The site on this target, an Actinomycetota cytidylate kinase, poses a problem of mixed chemistry. Its largely helical surface sets arginines and carboxylates among small residues and hydrophobic side chains, so a binder must cover nonpolar surface while accommodating charges of either sign.

Target sequence: MLITLSGLPGSGTSTVARTVASRLELPHVDGGTVFRALASERGLSLAEFAELAEEDDRIDRALDERLVARAHEGDVVLESRLAGWLATRAGLRALRVWIDCDERERAGRVGGRDGHDVEEALAANRTREASERTRYLTYYDIDLADRSAYDLVVDSTARGPDDLVDEIVAAAQSSVTDAS

Starting minibinder, 68 residues: SLSELLKEASKLLEEIEEKGKYPSKAAYIVFDILEDEFREIGGDEEAKEELREEIEEFIEFAKKLLSQ

Here is the predicted structure of the unmutated complex.
Amino acid sequence: MLITLSGLPGSGTSTVARTVASRLELPHVDGGTVFRALASERGLSLAEFAELAEEDDRIDRALDERLVARAHEGDVVLESRLAGWLATRAGLRALRVWIDCDERERAGRVGGRDGHDVEEALAANRTREASERTRYLTYYDIDLADRSAYDLVVDSTARGPDDLVDEIVAAAQSSVTDAS
Amino acid sequence: SLSELLKEASKLLEEIEEKGKYPSKAAYIVFDILEDEFREIGGDEEAKEELREEIEEFIEFAKKLLSQ
Repeated sequence: MLITLSGLPGSGTSTVARTVASRLELPHVDGGTVFRALASERGLSLAEFAELAEEDDRIDRALDERLVARAHEGDVVLESRLAGWLATRAGLRALRVWIDCDERERAGRVGGRDGHDVEEALAANRTREASERTRYLTYYDIDLADRSAYDLVVDSTARGPDDLVDEIVAAAQSSVTDAS
Repeated sequence: SLSELLKEASKLLEEIEEKGKYPSKAAYIVFDILEDEFREIGGDEEAKEELREEIEEFIEFAKKLLSQ
């Protein structure tokens, strides 16, 4: 069973992914863990690893290949913005989940513990997300705004993590039943 | 603060893009890792200090890239 979970910063993706994995008795692996392992294998900090990647395009390729290799092993909840798209392109069966969240709510969760920072965080998030969308189109031919690529889209704006987890677990169990 | 350091890192990435440079995918992925750890970090002061050091190191990397 392969489940991929993706969302923009502030959507609650990590909490939901961890809980789904626990409920289904699957490991939770995030892209950060995979990428830290690559840096650690070279004896590098994350910043040093990023610097190496500026000089060696094989590093960027190794990131994608390592994430796809983990997806191919299966029996995992894989948390990554790219995991759903890369698993699909590798021809893998997966439940691909996007966790949606209102941009203002995300900005509040990411940037602000007080109200006066929310507008600054919102503006910064819009700029960063537009840049990210352009990069993913350029490097992968993937439009991150295209939610139709996902099997299930859930919204965390007004729903707690347990509610989202219940829906995702139900979908995963239904998918296994249909595949048998 | 960790939040302010992450805002600085994000702004440096934007400035690099505005100059027509495009950092590797690894640079953006590392930033995402650091931001995710900030959101998950509790009150553990040792973990906060380690995260601060990682973010500061990333900022120095981004400044070097911007100056090229």

All structures and binding outcomes here are computed, and none has been tested experimentally. Each trial edits the parent, the best binder so far, and edited residues always belong to the binder.

## Trial 1

After putting tyrosine in place of Glu17, glycine in place of Lys25 and serine in place of Ala27, the binder shows a predicted gain in affinity. Tyr17 trades polar bonds to target Ser131 and Arg135 for packing on Thr127 and Ser131. Gly25 gives up lysine's contacts, including a salt bridge to target Asp64, while Ser27 hydrogen-bonds to target Glu54. The binder shifts, and its Ala26 and Val30 meet target Phe35, so better nonpolar packing may outweigh the lost bridges. This becomes the parent.

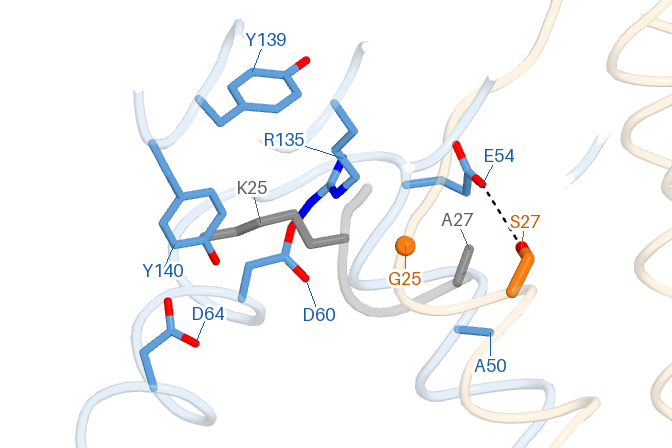
Glycine in place of Lys25 and serine in place of Ala27 near target Glu54, Asp60 and Asp64, with old side chains gray, new ones orange and target residues blue. Throughout, dashed lines are the polar contacts of just the one model drawn; the description keeps to bonds found in a majority of the models.

## Trial 2

Aspartate in place of Ser27, serine in place of Glu57 and asparagine in place of Lys64 probably make a worse binder. Asp27 replaces a hydrogen bond to target Glu54 with a likely repulsion. Position 57 loses its hydrogen bond to target Ser45, and position 64 its salt bridge to target Glu51.

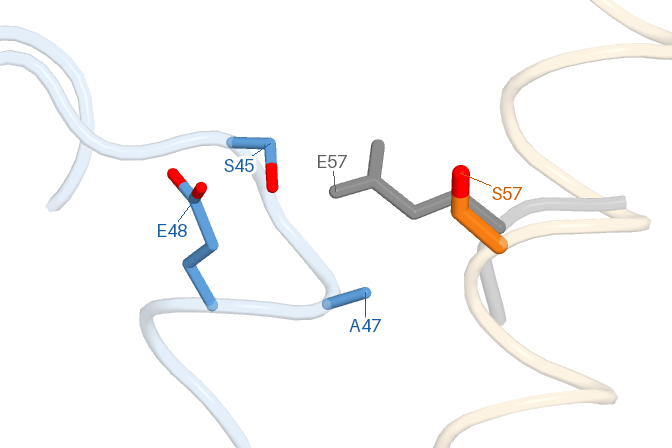
Serine in place of Glu57, with target Ser45, Ala47 and Glu48.

## Trial 3

Next to the parent, the variant with aspartate in place of Glu14, valine in place of Ile29 and aspartate in place of Leu34 is predicted to bind far worse. No reliable complex emerges. In the parent, Ile29 rests on target Phe35 and Leu34 grazes target Leu46, so trimming one and charging the other may spoil a hydrophobic patch.

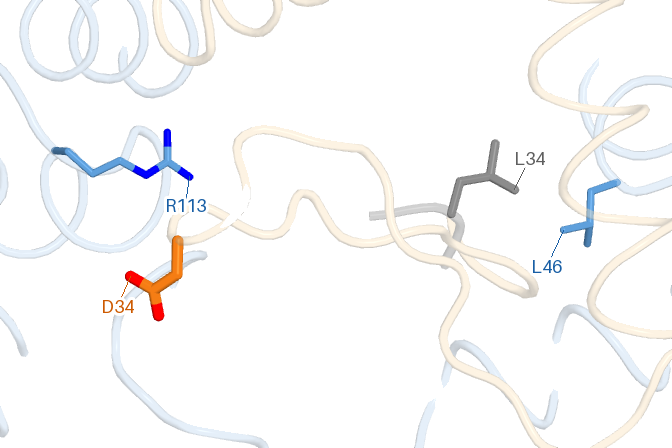
Aspartate in place of Leu34, overlaid on the parent's pose, with target Leu46 and Arg113.

## Trial 4

With aspartate in place of Pro23, tryptophan in place of Phe61 and valine in place of Lys64, predicted affinity sinks far below the parent's. Proline's packing on target Ser131 gives way to a carboxylate near the acidic target Glu54. Trp61, though larger, loses contact with target Ala50, and Val64 cannot pair with target Glu51.

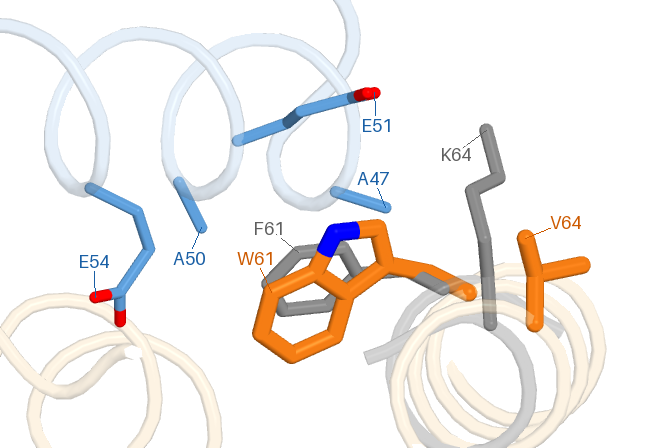
Tryptophan in place of Phe61 and valine in place of Lys64, with target Ala50, Glu51 and Glu54.

## Trial 5

After putting phenylalanine in place of Tyr17, isoleucine in place of Arg39 and tryptophan in place of the binder's Glu54, the model predicts a large loss in affinity. The binder's placement becomes uncertain. Neither new side chain at 39 or 54 can reproduce the parent's polar links, a hydrogen bond to the backbone of target Val110 and a salt bridge to target Arg36.

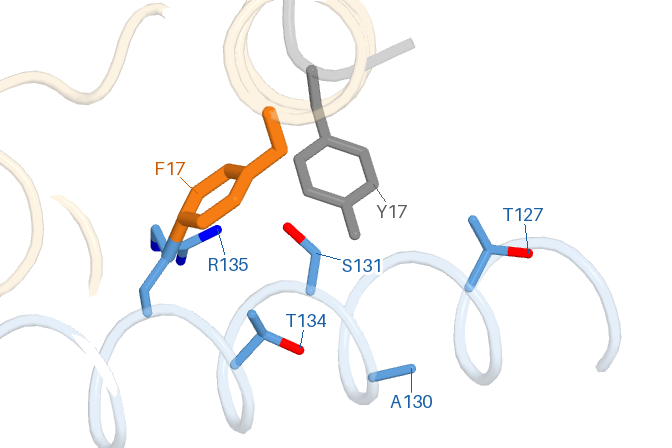
Phenylalanine in place of Tyr17, with target Thr127, Ala130 and Ser131.

## Trial 6

Glutamine in place of Tyr22, alanine in place of Ile33 and methionine in place of Glu57 probably make a much worse binder. Gln22 gains hydrogen bonding to target Ser131, but Ala33 is too short to cover target Gly32, Phe35 and Leu46 as isoleucine does. Met57 also loses the hydrogen bond to target Ser45.

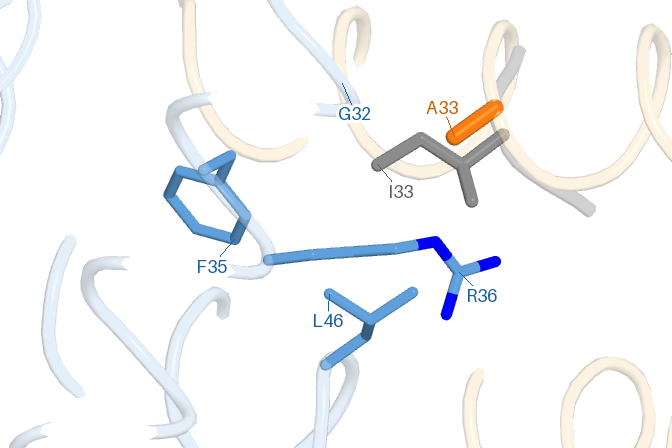
Alanine in place of Ile33, with target Gly32, Phe35, Arg36 and Leu46.

## Trial 7

Next to the parent, the variant with arginine in place of Lys11, asparagine in place of Pro23 and lysine in place of Leu65 binds worse in the model. Position 11 makes no lasting contact either way. Asn23 leaves target Ser131, and Lys65 only brushes target Glu54, which leucine lies against. The binder's Tyr17 and Phe61 also lose some packing, suggesting a looser fit.

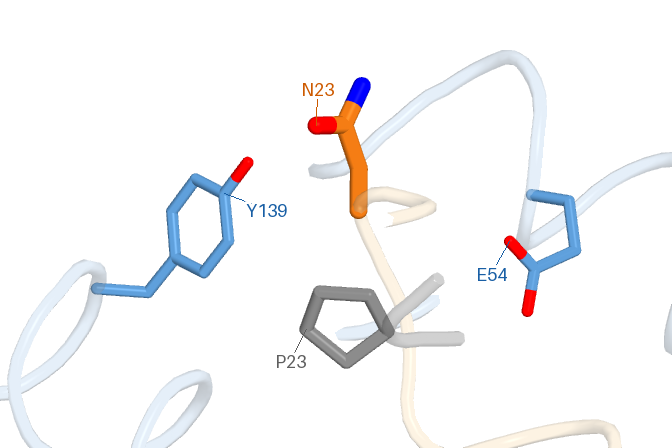
Asparagine in place of Pro23, the parent overlaid on the new pose, with target Glu54 and Tyr139.

## Trial 8

With phenylalanine in place of Tyr17, alanine in place of Ser27 and phenylalanine in place of Leu34, predicted affinity stays about level with the parent's. Phe17 keeps tyrosine's contacts and adds target Ala130, while Phe34 settles against target Leu46. These gains may offset the lost hydrogen bond to target Glu54. Phe17 alone therefore seems unlikely to explain trial 5. The parent is retained.

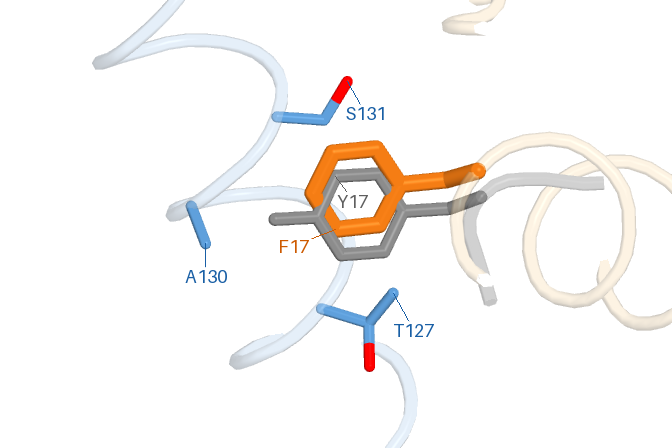
Phenylalanine in place of Tyr17, beside target Thr127, Ala130 and Ser131.

## Trial 9

After putting glutamine in place of Glu14, asparagine in place of Pro23 and methionine in place of Ile29, the binder gains predicted affinity. Gln14 moves from target Thr127 to Ala124, and Asn23 now hydrogen-bonds with target Glu54. The longer, flexible Met29 keeps target Phe35 and reaches Gly31, whose lack of a side chain leaves room. Asn23 also appears in trial 7, so its value may depend on accompanying edits. These edits carry forward.

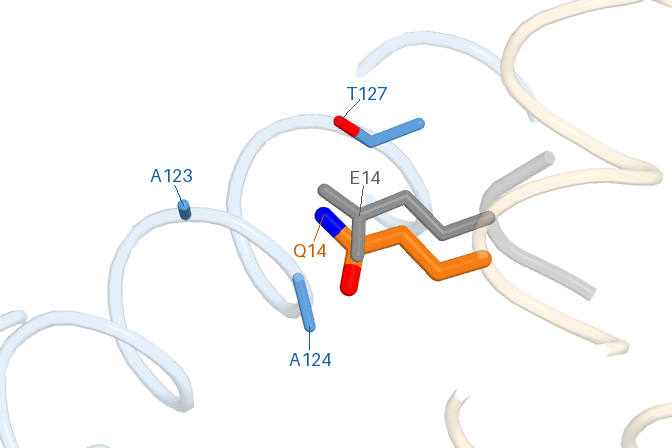
Glutamine in place of Glu14, with target Ala123, Ala124 and Thr127.

## Trial 10

Leucine in place of Ser24, alanine in place of Val30 and tyrosine in place of Phe61 probably make a better binder. Leu24 leaves target Ala53, Glu54 and Asp60 for a backbone hydrogen bond to Ser131. Ala30 keeps target Leu46 but loses Phe35, and Tyr61 keeps target Ala50 and Glu51 but loses Glu54. These local changes hardly explain the gain, which may arise elsewhere: binder Lys7 pairs with target Asp117, and Tyr17 packs on target Thr127 and Ala130. This becomes the parent.

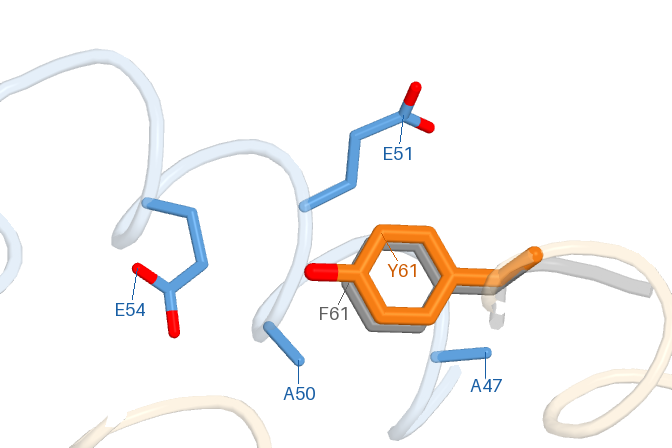
Tyrosine in place of Phe61, with target Ala47, Ala50, Glu51 and Glu54.

## Trial 11

Next to the parent, the variant with leucine in place of Gly25, valine in place of Leu34 and valine in place of Glu57 is expected to bind far worse. It finds no dependable pose. Leucine may crowd the space near target Glu54, Ser131 and Arg135, while the valines may forfeit packing on target Leu46 and hydrogen bonding to Ser45.

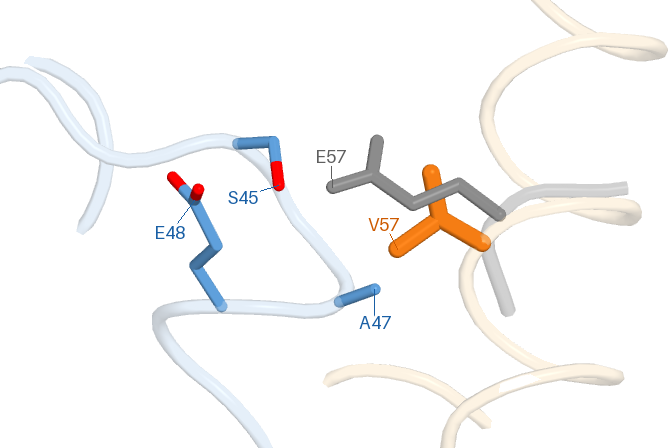
Valine in place of Glu57, overlaid on the parent's pose, with target Ser45, Ala47 and Glu48.

## Trial 12

With methionine in place of Ser10, asparagine in place of Leu24 and lysine in place of Tyr61, predicted affinity falls far below the parent's. The complex is too uncertain to interpret. Removing the ring from target Ala50 and Glu51 is a plausible cause, but the parent's contacts say little about the other edits.

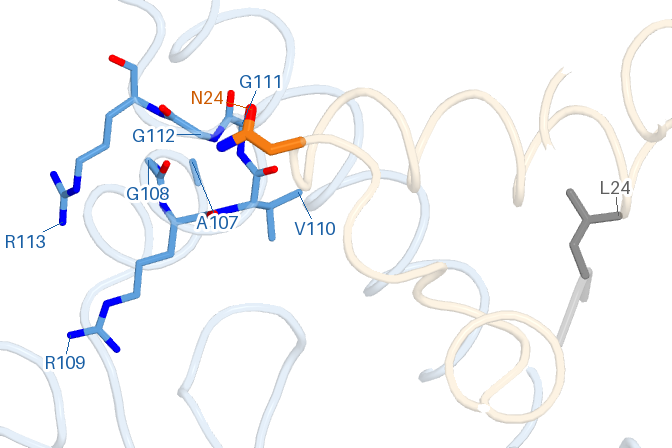
Asparagine in place of Leu24, overlaid on the parent's pose, with target Arg109, Val110 and Arg113.

## Trial 13

After putting glutamate in place of Ser10, lysine in place of Tyr17 and glutamine in place of Ile33, the binder shows a large predicted loss in affinity. The pose shifts. Glu10 bonds to target Ser131 and Arg135, but Lys17 loses the ring's packing, and Gln33 retains only target Leu46. The new polar contacts apparently cannot repay the lost packing.

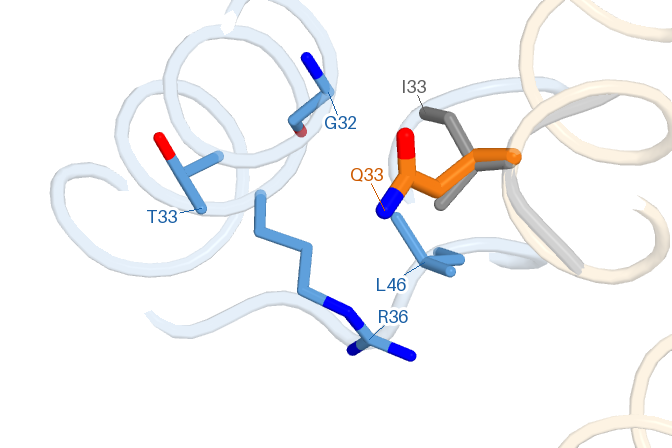
Glutamine in place of Ile33, the parent overlaid on the new pose, with target Gly32, Arg36 and Leu46.

## Trial 14

Glycine in place of Ala26, glutamate in place of Ile33 and phenylalanine in place of Leu34 probably make a far worse binder. The model cannot place it with confidence. Since trial 8 tolerates Phe34, suspicion falls on the others: glycine removes a methyl group from beside target Phe35 and may weaken the binder's helix, while glutamate brings charge to that hydrophobic patch.

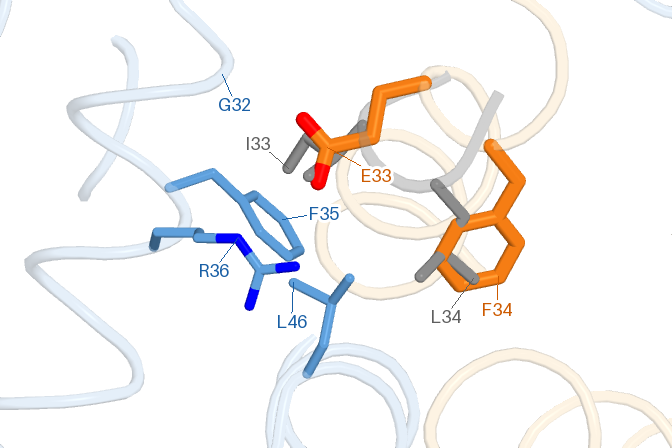
Glutamate in place of Ile33 and phenylalanine in place of Leu34, overlaid on the parent's pose, with target Phe35 and Leu46.

## Trial 15

Next to the parent, the variant with arginine in place of Lys7, lysine in place of Leu24 and glutamine in place of Ala30 is predicted to bind far worse. Arg7 trades the salt bridge to target Asp117 for packing on His116. Lys24 leaves target Ser131 and pairs with Asp57, while Gln30 extends from target Leu46 to Ala47 and Ala50. With gains as well as losses, the contacts do not explain so large a drop.

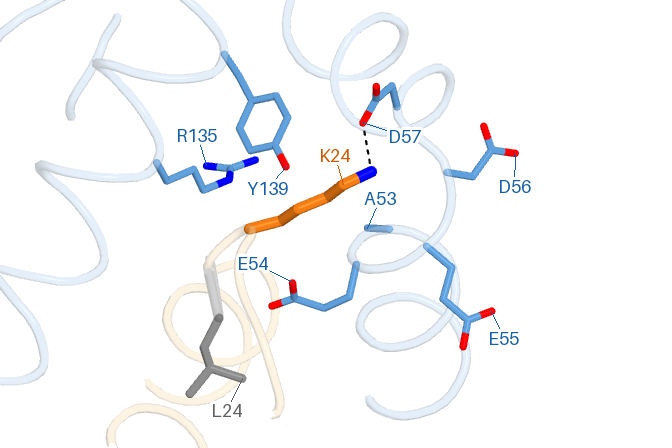
Lysine in place of Leu24, the parent overlaid on the new pose, with target Glu54, Asp57 and Arg135.

## What the target wants

The best design combines the edits of trials 1, 9 and 10. Its modelled interface is confident, and it is predicted to bind far better than the start.

Final sequence: SLSELLKEASKLLQEIYEKGKYNLGASYMAFDILEDEFREIGGDEEAKEELREEIEEFIEYAKKLLSQ

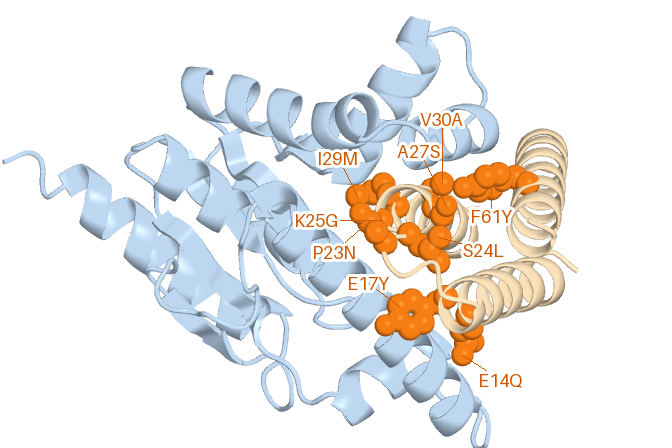
The final complex, with the target pale blue, the binder pale orange and side chains that differ from the start as orange spheres.

Because edits come in groups, each position's role is an inference. The predictions favor nonpolar side chains over target Gly31, Gly32, Phe35 and Leu46, supplied by binder Ala26, Met29, Ala30, Ile33 and leucine or phenylalanine at 34. They also favor aromatic rings at binder position 17, against target Thr127 and Ser131, and at 61, against target Ala50 and Glu51.

Around this core, the favored design matches charges: binder Lys7 and Lys64 meet target Asp117 and Glu51, while binder Asp32, Glu37, Glu40 and Glu54 meet target arginines. Binder Ser27 and Glu57 hydrogen-bond to target Glu54 and Ser45. The predictions argue against shrinking Ile33 or making it polar, replacing the rings with lysine, removing the polar links at binder positions 57 and 64, and adding carboxylates beside target Glu54.